# Fitting a nanobody to a Chryseobacterium PepSY domain

How do you cover a surface where aromatic and aliphatic side chains sit right beside charged ones? Burying the greasy parts pays, but polar groups stripped of water need new partners. That was the problem for a 120-residue nanobody against a PepSY domain-containing protein from Chryseobacterium.

Target sequence: MITKEQALEIVKQYLQDRKREYISIDEKDEIYYQEQKMINYGKYEDKIRNIFVVTYYLEGYQEPIPQFVIVDAETGEVHCTYTKHGYAEEWEDDDEL

Starting nanobody: QVQLVESGGGMVQPGGSLRLSCAASGFTISKYLMSWVRRAPGKGPEWVSDIEGEDGDTWYADSVKGRFTISRDNAKNTLYLQMNSLKPEDTALYYCARIEISPHYISEHWGQGTQVTVSS

Predicted structure:
């Protein structure tokens, strides 16, 4: 099982790779572990996994907007990002040739 | 026990219409954020629309705005998605979901999905 510190670094890299800017990201004490979460998308679809929730924030009009990144606690793979409106499916940015 | 059962999918030509239904049991839908999420072949889930709270506030993805209408019948505890002016890119498995998210708690309940195919 990875640590909360590892989950945080994984999410920072994930956001950098996708060129997602943020105004803040919650540190280790605000990273939450959940057991037995059913995964509804991707490699582990229909599997029960343990996860970390790492929250980062976008600039909002009146208050910061939270984004919830779901990290597999065993493998460190990012499963998805949740927003107020459910999944924020990662658009594969096609910065083509 | 929370259960969500979608129905109303099918095959339709471009420009056609369908109405999806989601029968909910084990909870009162008017007390939660209820969502439609779709999953096209080979793609991840894409949020479509949601309806929230006693007031019934609604939100739509830009790709469906003006064509789709989310609604509910609280007496029947049923969520609906009216889909008009359907396009081939709307082809997907459509799920009804109850999703609750905070920094320390994520709870999601999904139906089995209902297939919508828009093809000539």
């Amino acid at each position: 099982m990875i640590t909360k510190e590892q989950a945080l670094e994984i999410v920072k890299q994930y956001l950098q790779d996708r060129k997602r800017e943020y105004i803040s990201i919650d540190e280790k004490d605000e990273i939450y572990y959940q057991e037995q979460k059913m995964i509804n998308y991707g490699k582990y679809e229909d599997k029960i996994r343990n996860i970390f929730v790492v929250t980062y924030y976008l600039e909002g009009y009146q208050e910061p907007i939270p984004q919830f990144v779901i990290v597999d606690a065993e493998t460190g793979e990012v499963h998805c990002t949740y927003t107020k409106h459910g999944y924020a499916e990662e658009w594969e940015d096609d910065d083509e040739l | 026990q929370v259960q969500l059962v979608e129905s109303g999918g099918g095959m339709v030509q471009p420009g056609g219409s369908l109405r999806l239904s989601c029968a909910a049991s084990g909870f009162t839908i008017s007390k939660y954020l209820m969502s439609w999420v779709r999953r096209a072949p080979g793609k991840g889930p894409e949020w479509v629309s949601d309806i929230e709270g006693e007031d019934g506030d609604t939100w739509y993805a830009d790709s469906v705005k003006g064509r789709f209408t989310i609604s509910r019948d609280n007496a029947k505890n049923t969520l609906y998605l009216q889909m008009n002016s359907l396009k081939p890119e709307d082809t997907a498995l459509y799920y009804c979901a109850r999703i609750e998210i905070s920094p320390h708690y994520i709870s999601e309940h999904w139906g089995q999905g209902t297939q919508v195919t828009v093809s000539s």

All structures and effects here were computed, and none was confirmed by experiment. Numbering is sequential along each chain and follows no antibody scheme. Each round started from the best design so far and was compared with it.

## Round 1: W59H + P103Y

Binder W59, in CDR2, lay against target H85, while P103, in CDR3, rested on target Y32 and F68. For this variant, we'd expect weaker binding than for the starting design. It gave no reliable pose, and the two mutations' effects could not be separated.

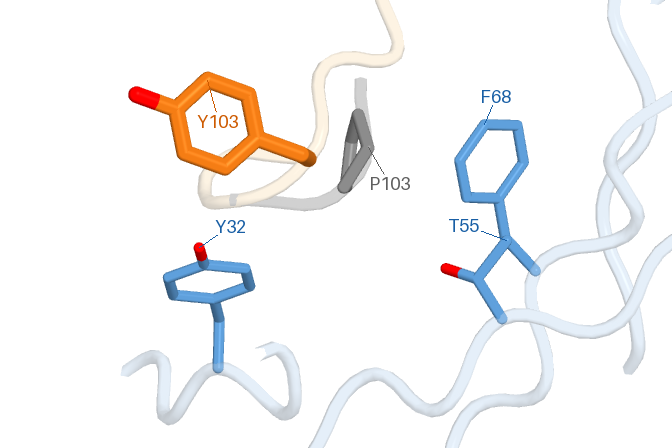
P103Y, with the old side chain in gray, the new one in orange and target Y32, T55 and F68 in blue. Each close-up shows one of several predicted models, with close polar atoms joined by dashes; the text goes by what most predictions agree on, which may be fewer bonds.

## Round 2: L33W

L33, in the binder's CDR1, only grazed target K84. Where L33W was made, predicted affinity fell. The binding mode became uncertain, perhaps because the indole was too bulky for this spot.

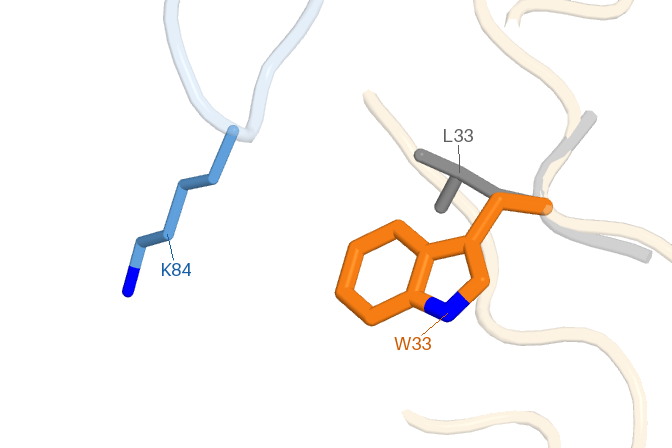
L33W beside target K84.

## Round 3: I101L

Binder I101, in CDR3, sat against target F68 and Y82. With I101L, modelled binding went up, and the mutation was carried forward.

Leucine kept both aromatic partners and reached target T83. Elsewhere, binder L33, W47 and I106 gained contact with target K84, G86 and F68, respectively. Moving the side chain's branch one carbon outward probably let the interface settle more snugly.

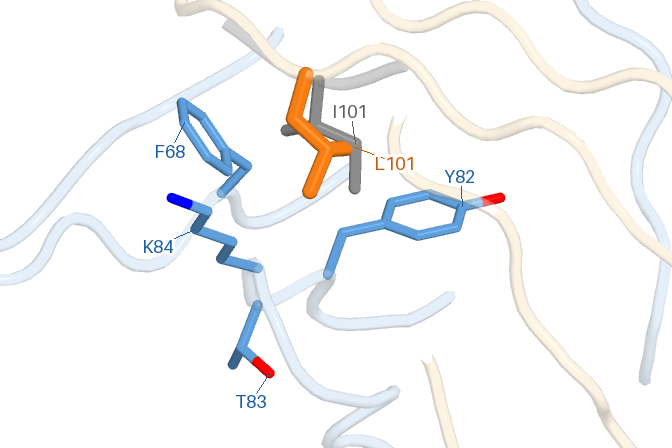
I101L with target F68, Y82, T83 and K84.

## Round 4: P103V

Binder P103 touched the rings of target Y32 and F68. The P103V variant was predicted to bind about as well, and proline stayed. Valine kept target Y32 and traded F68 for T55, apparently an even exchange.

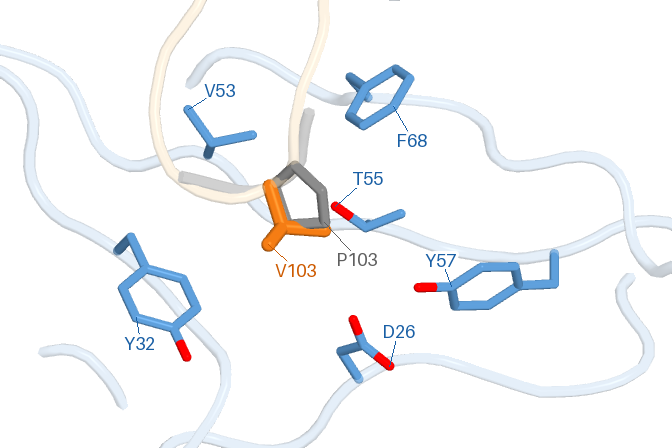
P103V near target Y32, T55 and F68.

## Round 5: I106D

I106, in the binder's CDR3, nestled among target K37, V53, F68 and Y82, its backbone hydrogen-bonded to target Q34. The I106D substitution sharply reduced predicted affinity. No dependable pose emerged. Burying a carboxylate in this largely nonpolar pocket probably cost more than the nearby lysine could repay.

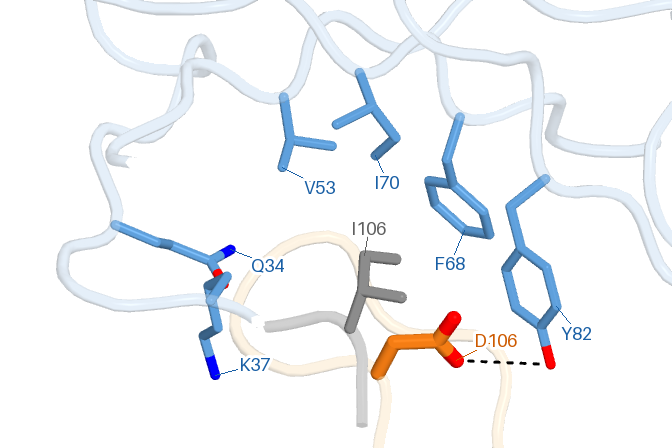
I106D among target Q34, K37, V53, F68, I70 and Y82.

## Round 6: H104R

Binder H104, in CDR3, leaned on target Y32. For H104R, we'd expect stronger binding, and it joined I101L in the best design so far.

Arginine also lay against target Y32. Binder P103 picked up target T55, while binder P45 lost target W91. These small shifts did not clearly explain the gain.

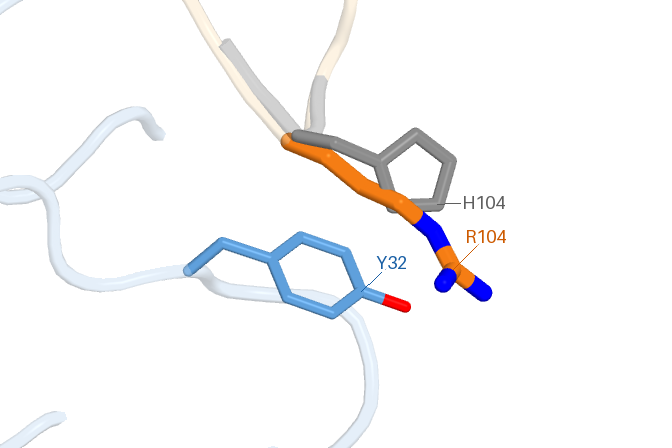
H104R beside target Y32.

## Round 7: D50L + T58I

In the binder's CDR2, D50 touched and hydrogen-bonded to target H85, whereas T58 had no consistent partner on the target. Where both mutations were made, computed affinity climbed steeply, and both were kept.

L50 still touched target H85, and I58 made no lasting contact. Binder framework residue W47 gained packing against target Y82 and K84 and a hydrogen bond to Y87. Meanwhile, binder E108 lost its salt bridge to target K37 and its hydrogen bond to N40, and binder P103 lost target T55. Leucine may have spared the cost of desolvating aspartate, but neither mutation was tested alone, so the credit belonged to the pair.

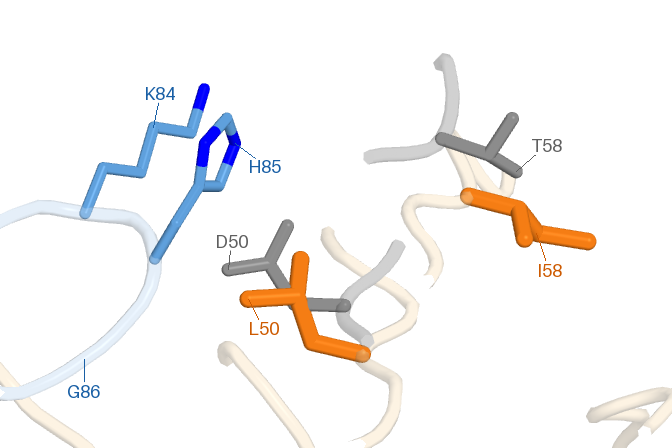
D50L + T58I with target K84, H85 and G86.

## Round 8: E52K + I106L

Binder E52, in CDR2, formed a salt bridge with target K84, and I106 filled the pocket lined by target K37, V53, F68, I70 and Y82. With this pair, predicted binding went far down. No convincing pose remained. Repulsion between lysines, a poor fit for leucine, or both could have been responsible.

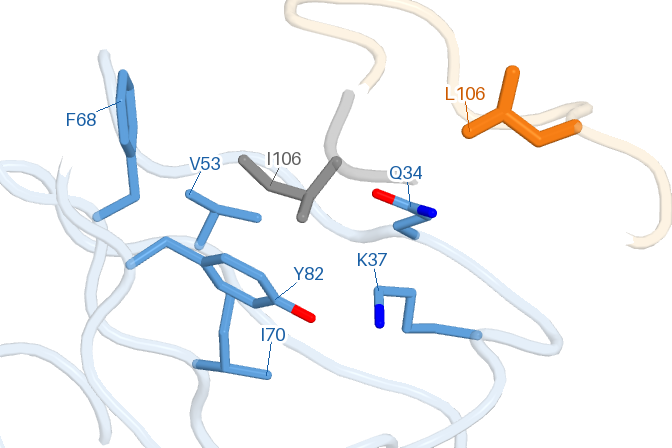
I106L laid onto the earlier pose, among target K37, V53, F68, I70 and Y82.

## Round 9: P103A

Binder P103 still contacted target Y32 and F68. In the predictions, P103A left the nanobody about as able to bind, and it was not adopted. Alanine touched only target Y32, suggesting that proline's rigidity and its reach to F68 added little.

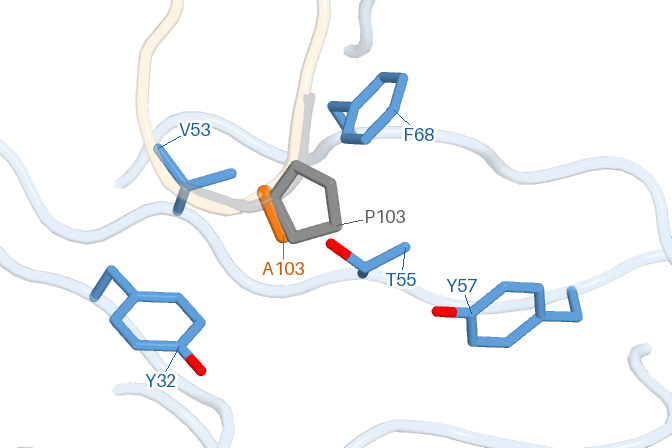
P103A near target Y32, T55 and F68.

## Round 10: W59Q + I106R

Binder W59 both packed against and hydrogen-bonded to target H85, while I106 occupied the pocket around target V53. Together, the substitutions greatly reduced modelled affinity. The complex could not be placed reliably. A long, charged arginine plausibly suited the pocket poorly, as aspartate had, though losing the tryptophan may also have mattered.

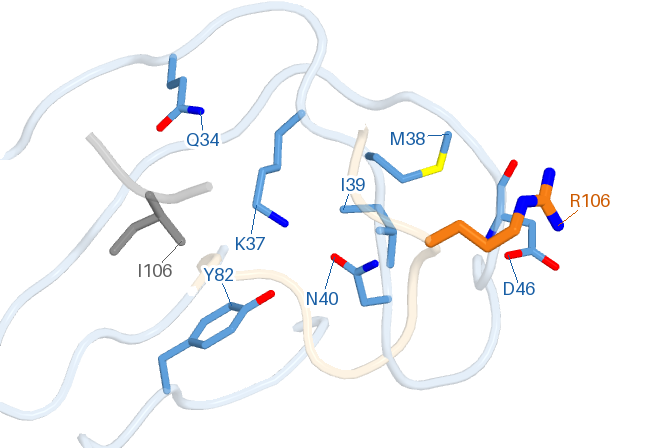
I106R laid onto the earlier pose, near target Q34, K37, N40 and Y82.

## Round 11: E52K + L101P

Binder E52 paired with target K84, and binder L101 covered target F68 and Y82. For this variant, we'd expect much weaker binding. There was no trustworthy pose to inspect. Proline might have distorted CDR3, and the charge reversal was again a suspect, but neither was isolated.

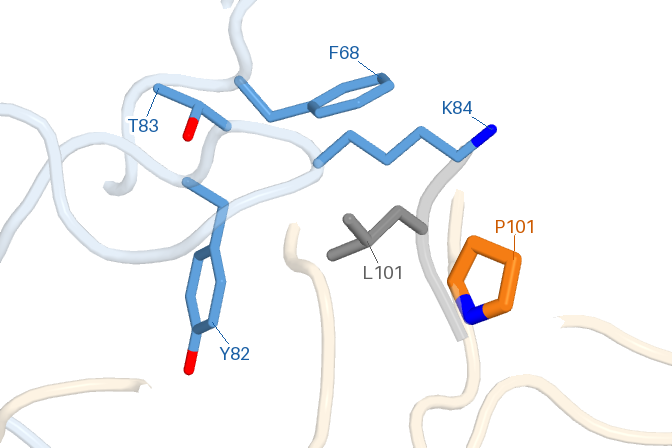
L101P laid onto the earlier pose, with target F68, Y82, T83 and K84.

## Round 12: R104N

Binder R104 rested on target Y32. Where R104N was made, predicted affinity was roughly preserved, and arginine stayed. Neutral asparagine touched the same ring, which argued against positive charge as the source of the earlier gain here.

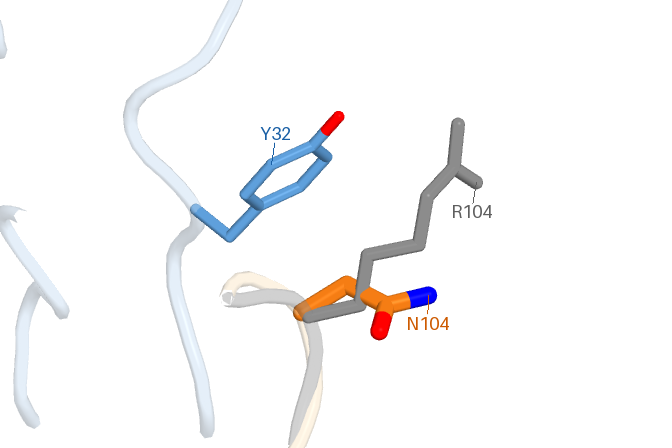
R104N beside target Y32.

## Round 13: L101Y

Binder L101 made nonpolar contact with target F68 and Y82. With L101Y, computed binding dropped steeply.

Tyrosine kept target F68, exchanged Y82 for K84, and hydrogen-bonded to the backbone of T83 and K84. Binder W47 lost its hydrogen bond to target Y87. The larger ring probably disturbed packing that the new hydrogen bonds could not replace.

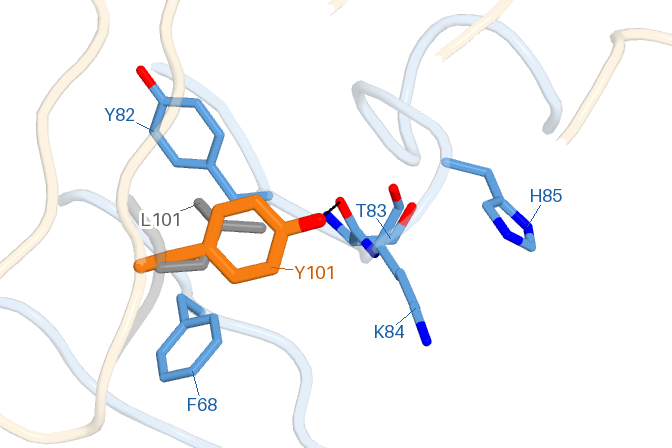
L101Y with target F68, Y82, T83, K84 and H85.

## Round 14: P103M

Binder P103, against target Y32 and F68, was next changed to methionine. This variant was predicted to bind about equally well and was set aside. Methionine touched only target Y32, and binder W47 lost its hydrogen bond to target Y87. Extra length seemed to buy nothing.

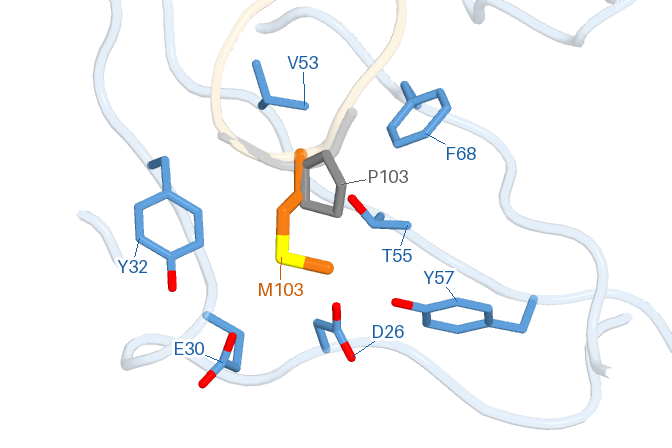
P103M near target Y32, T55, Y57 and F68.

## Round 15: P103S + S107A

In the binder's CDR3, P103 met target Y32 and F68, while S107 just brushed target K37. The double substitution cut predicted affinity severely. No clear pose was found, and the old contacts did not explain so large a loss. Either mutation, or both, may have altered the loop's shape.

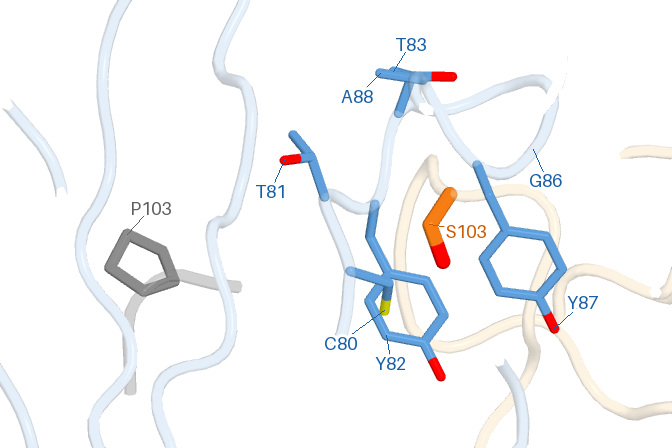
P103S laid onto the earlier pose, with target Y82, T83, G86 and Y87.

## Round 16: W59D

Binder W59 lay against target H85 and hydrogen-bonded to it. For W59D, we'd expect weaker binding than for the best design so far.

Aspartate kept both kinds of contact, but binder W47 lost its packing against target Y82 and K84 and its hydrogen bond to Y87. Binder L33 and L50 now touched target K84, and binder R39 bonded to the backbone of target N40. The large indole may have helped hold the interface in a better arrangement.

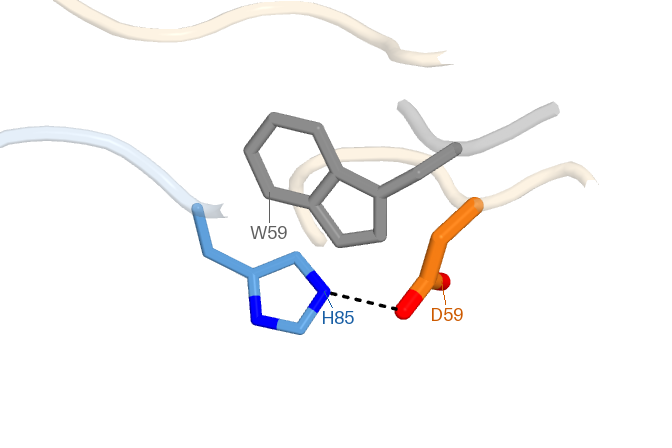
W59D beside target H85.

## Round 17: L50R

Binder L50 sat against target H85. Where L50R was made, modelled affinity declined.

Arginine hydrogen-bonded to target H85 and the K84 backbone, but packing against K84 brought like charges together. Binder W47 also lost its hydrogen bond to target Y87. Repulsion and desolvation likely outweighed the new bonds.

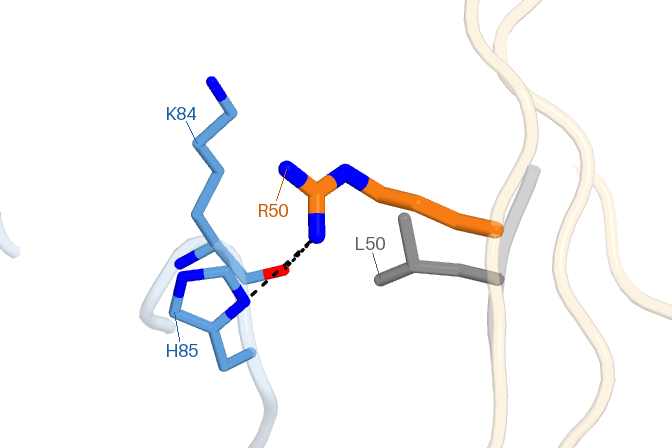
L50R with target K84 and H85.

## The resulting design

The best design overall carried D50L + T58I + I101L + H104R. It was predicted to bind far better than the starting nanobody, with a confidently modelled interface.

Final sequence: QVQLVESGGGMVQPGGSLRLSCAASGFTISKYLMSWVRRAPGKGPEWVSLIEGEDGDIWYADSVKGRFTISRDNAKNTLYLQMNSLKPEDTALYYCARIELSPRYISEHWGQGTQVTVSS

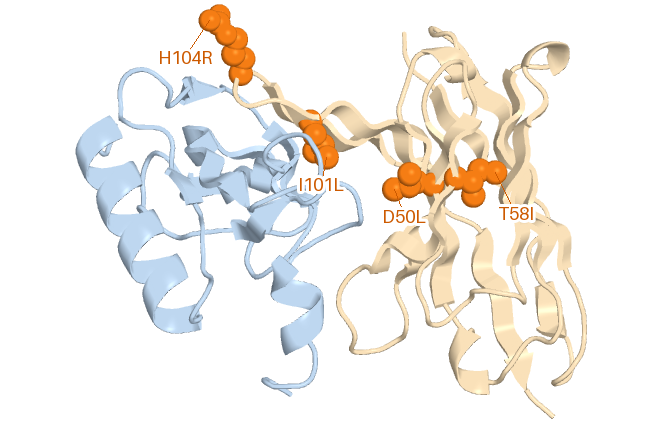
The final complex, with the target in pale blue, the binder in pale orange and the mutated side chains as orange spheres.

## What this target wants

The predictions favored aliphatic CDR3 side chains against target F68 and Y82: leucine at binder position 101, and isoleucine at 106, which also reached target V53 and I70. Around target H85 they favored binder W47, W59 and an uncharged L50, which arrived together with I58. Polar contacts completed the interface, with binder R39 and E52 pairing with target E45 and K84, and binder E108 hydrogen-bonding to target Y82 and Y87.

The binder positions facing target Y32 were more forgiving. Proline, valine, alanine or methionine served at 103, and arginine or asparagine at 104.

The predictions argued against aspartate at binder position 106 or 59, tyrosine at 101, arginine at 50 and tryptophan at 33. E52K looked risky too, though it was never tested alone. At 50 and 101, a well-fitting nonpolar side chain was favored over a larger one offering extra hydrogen bonds.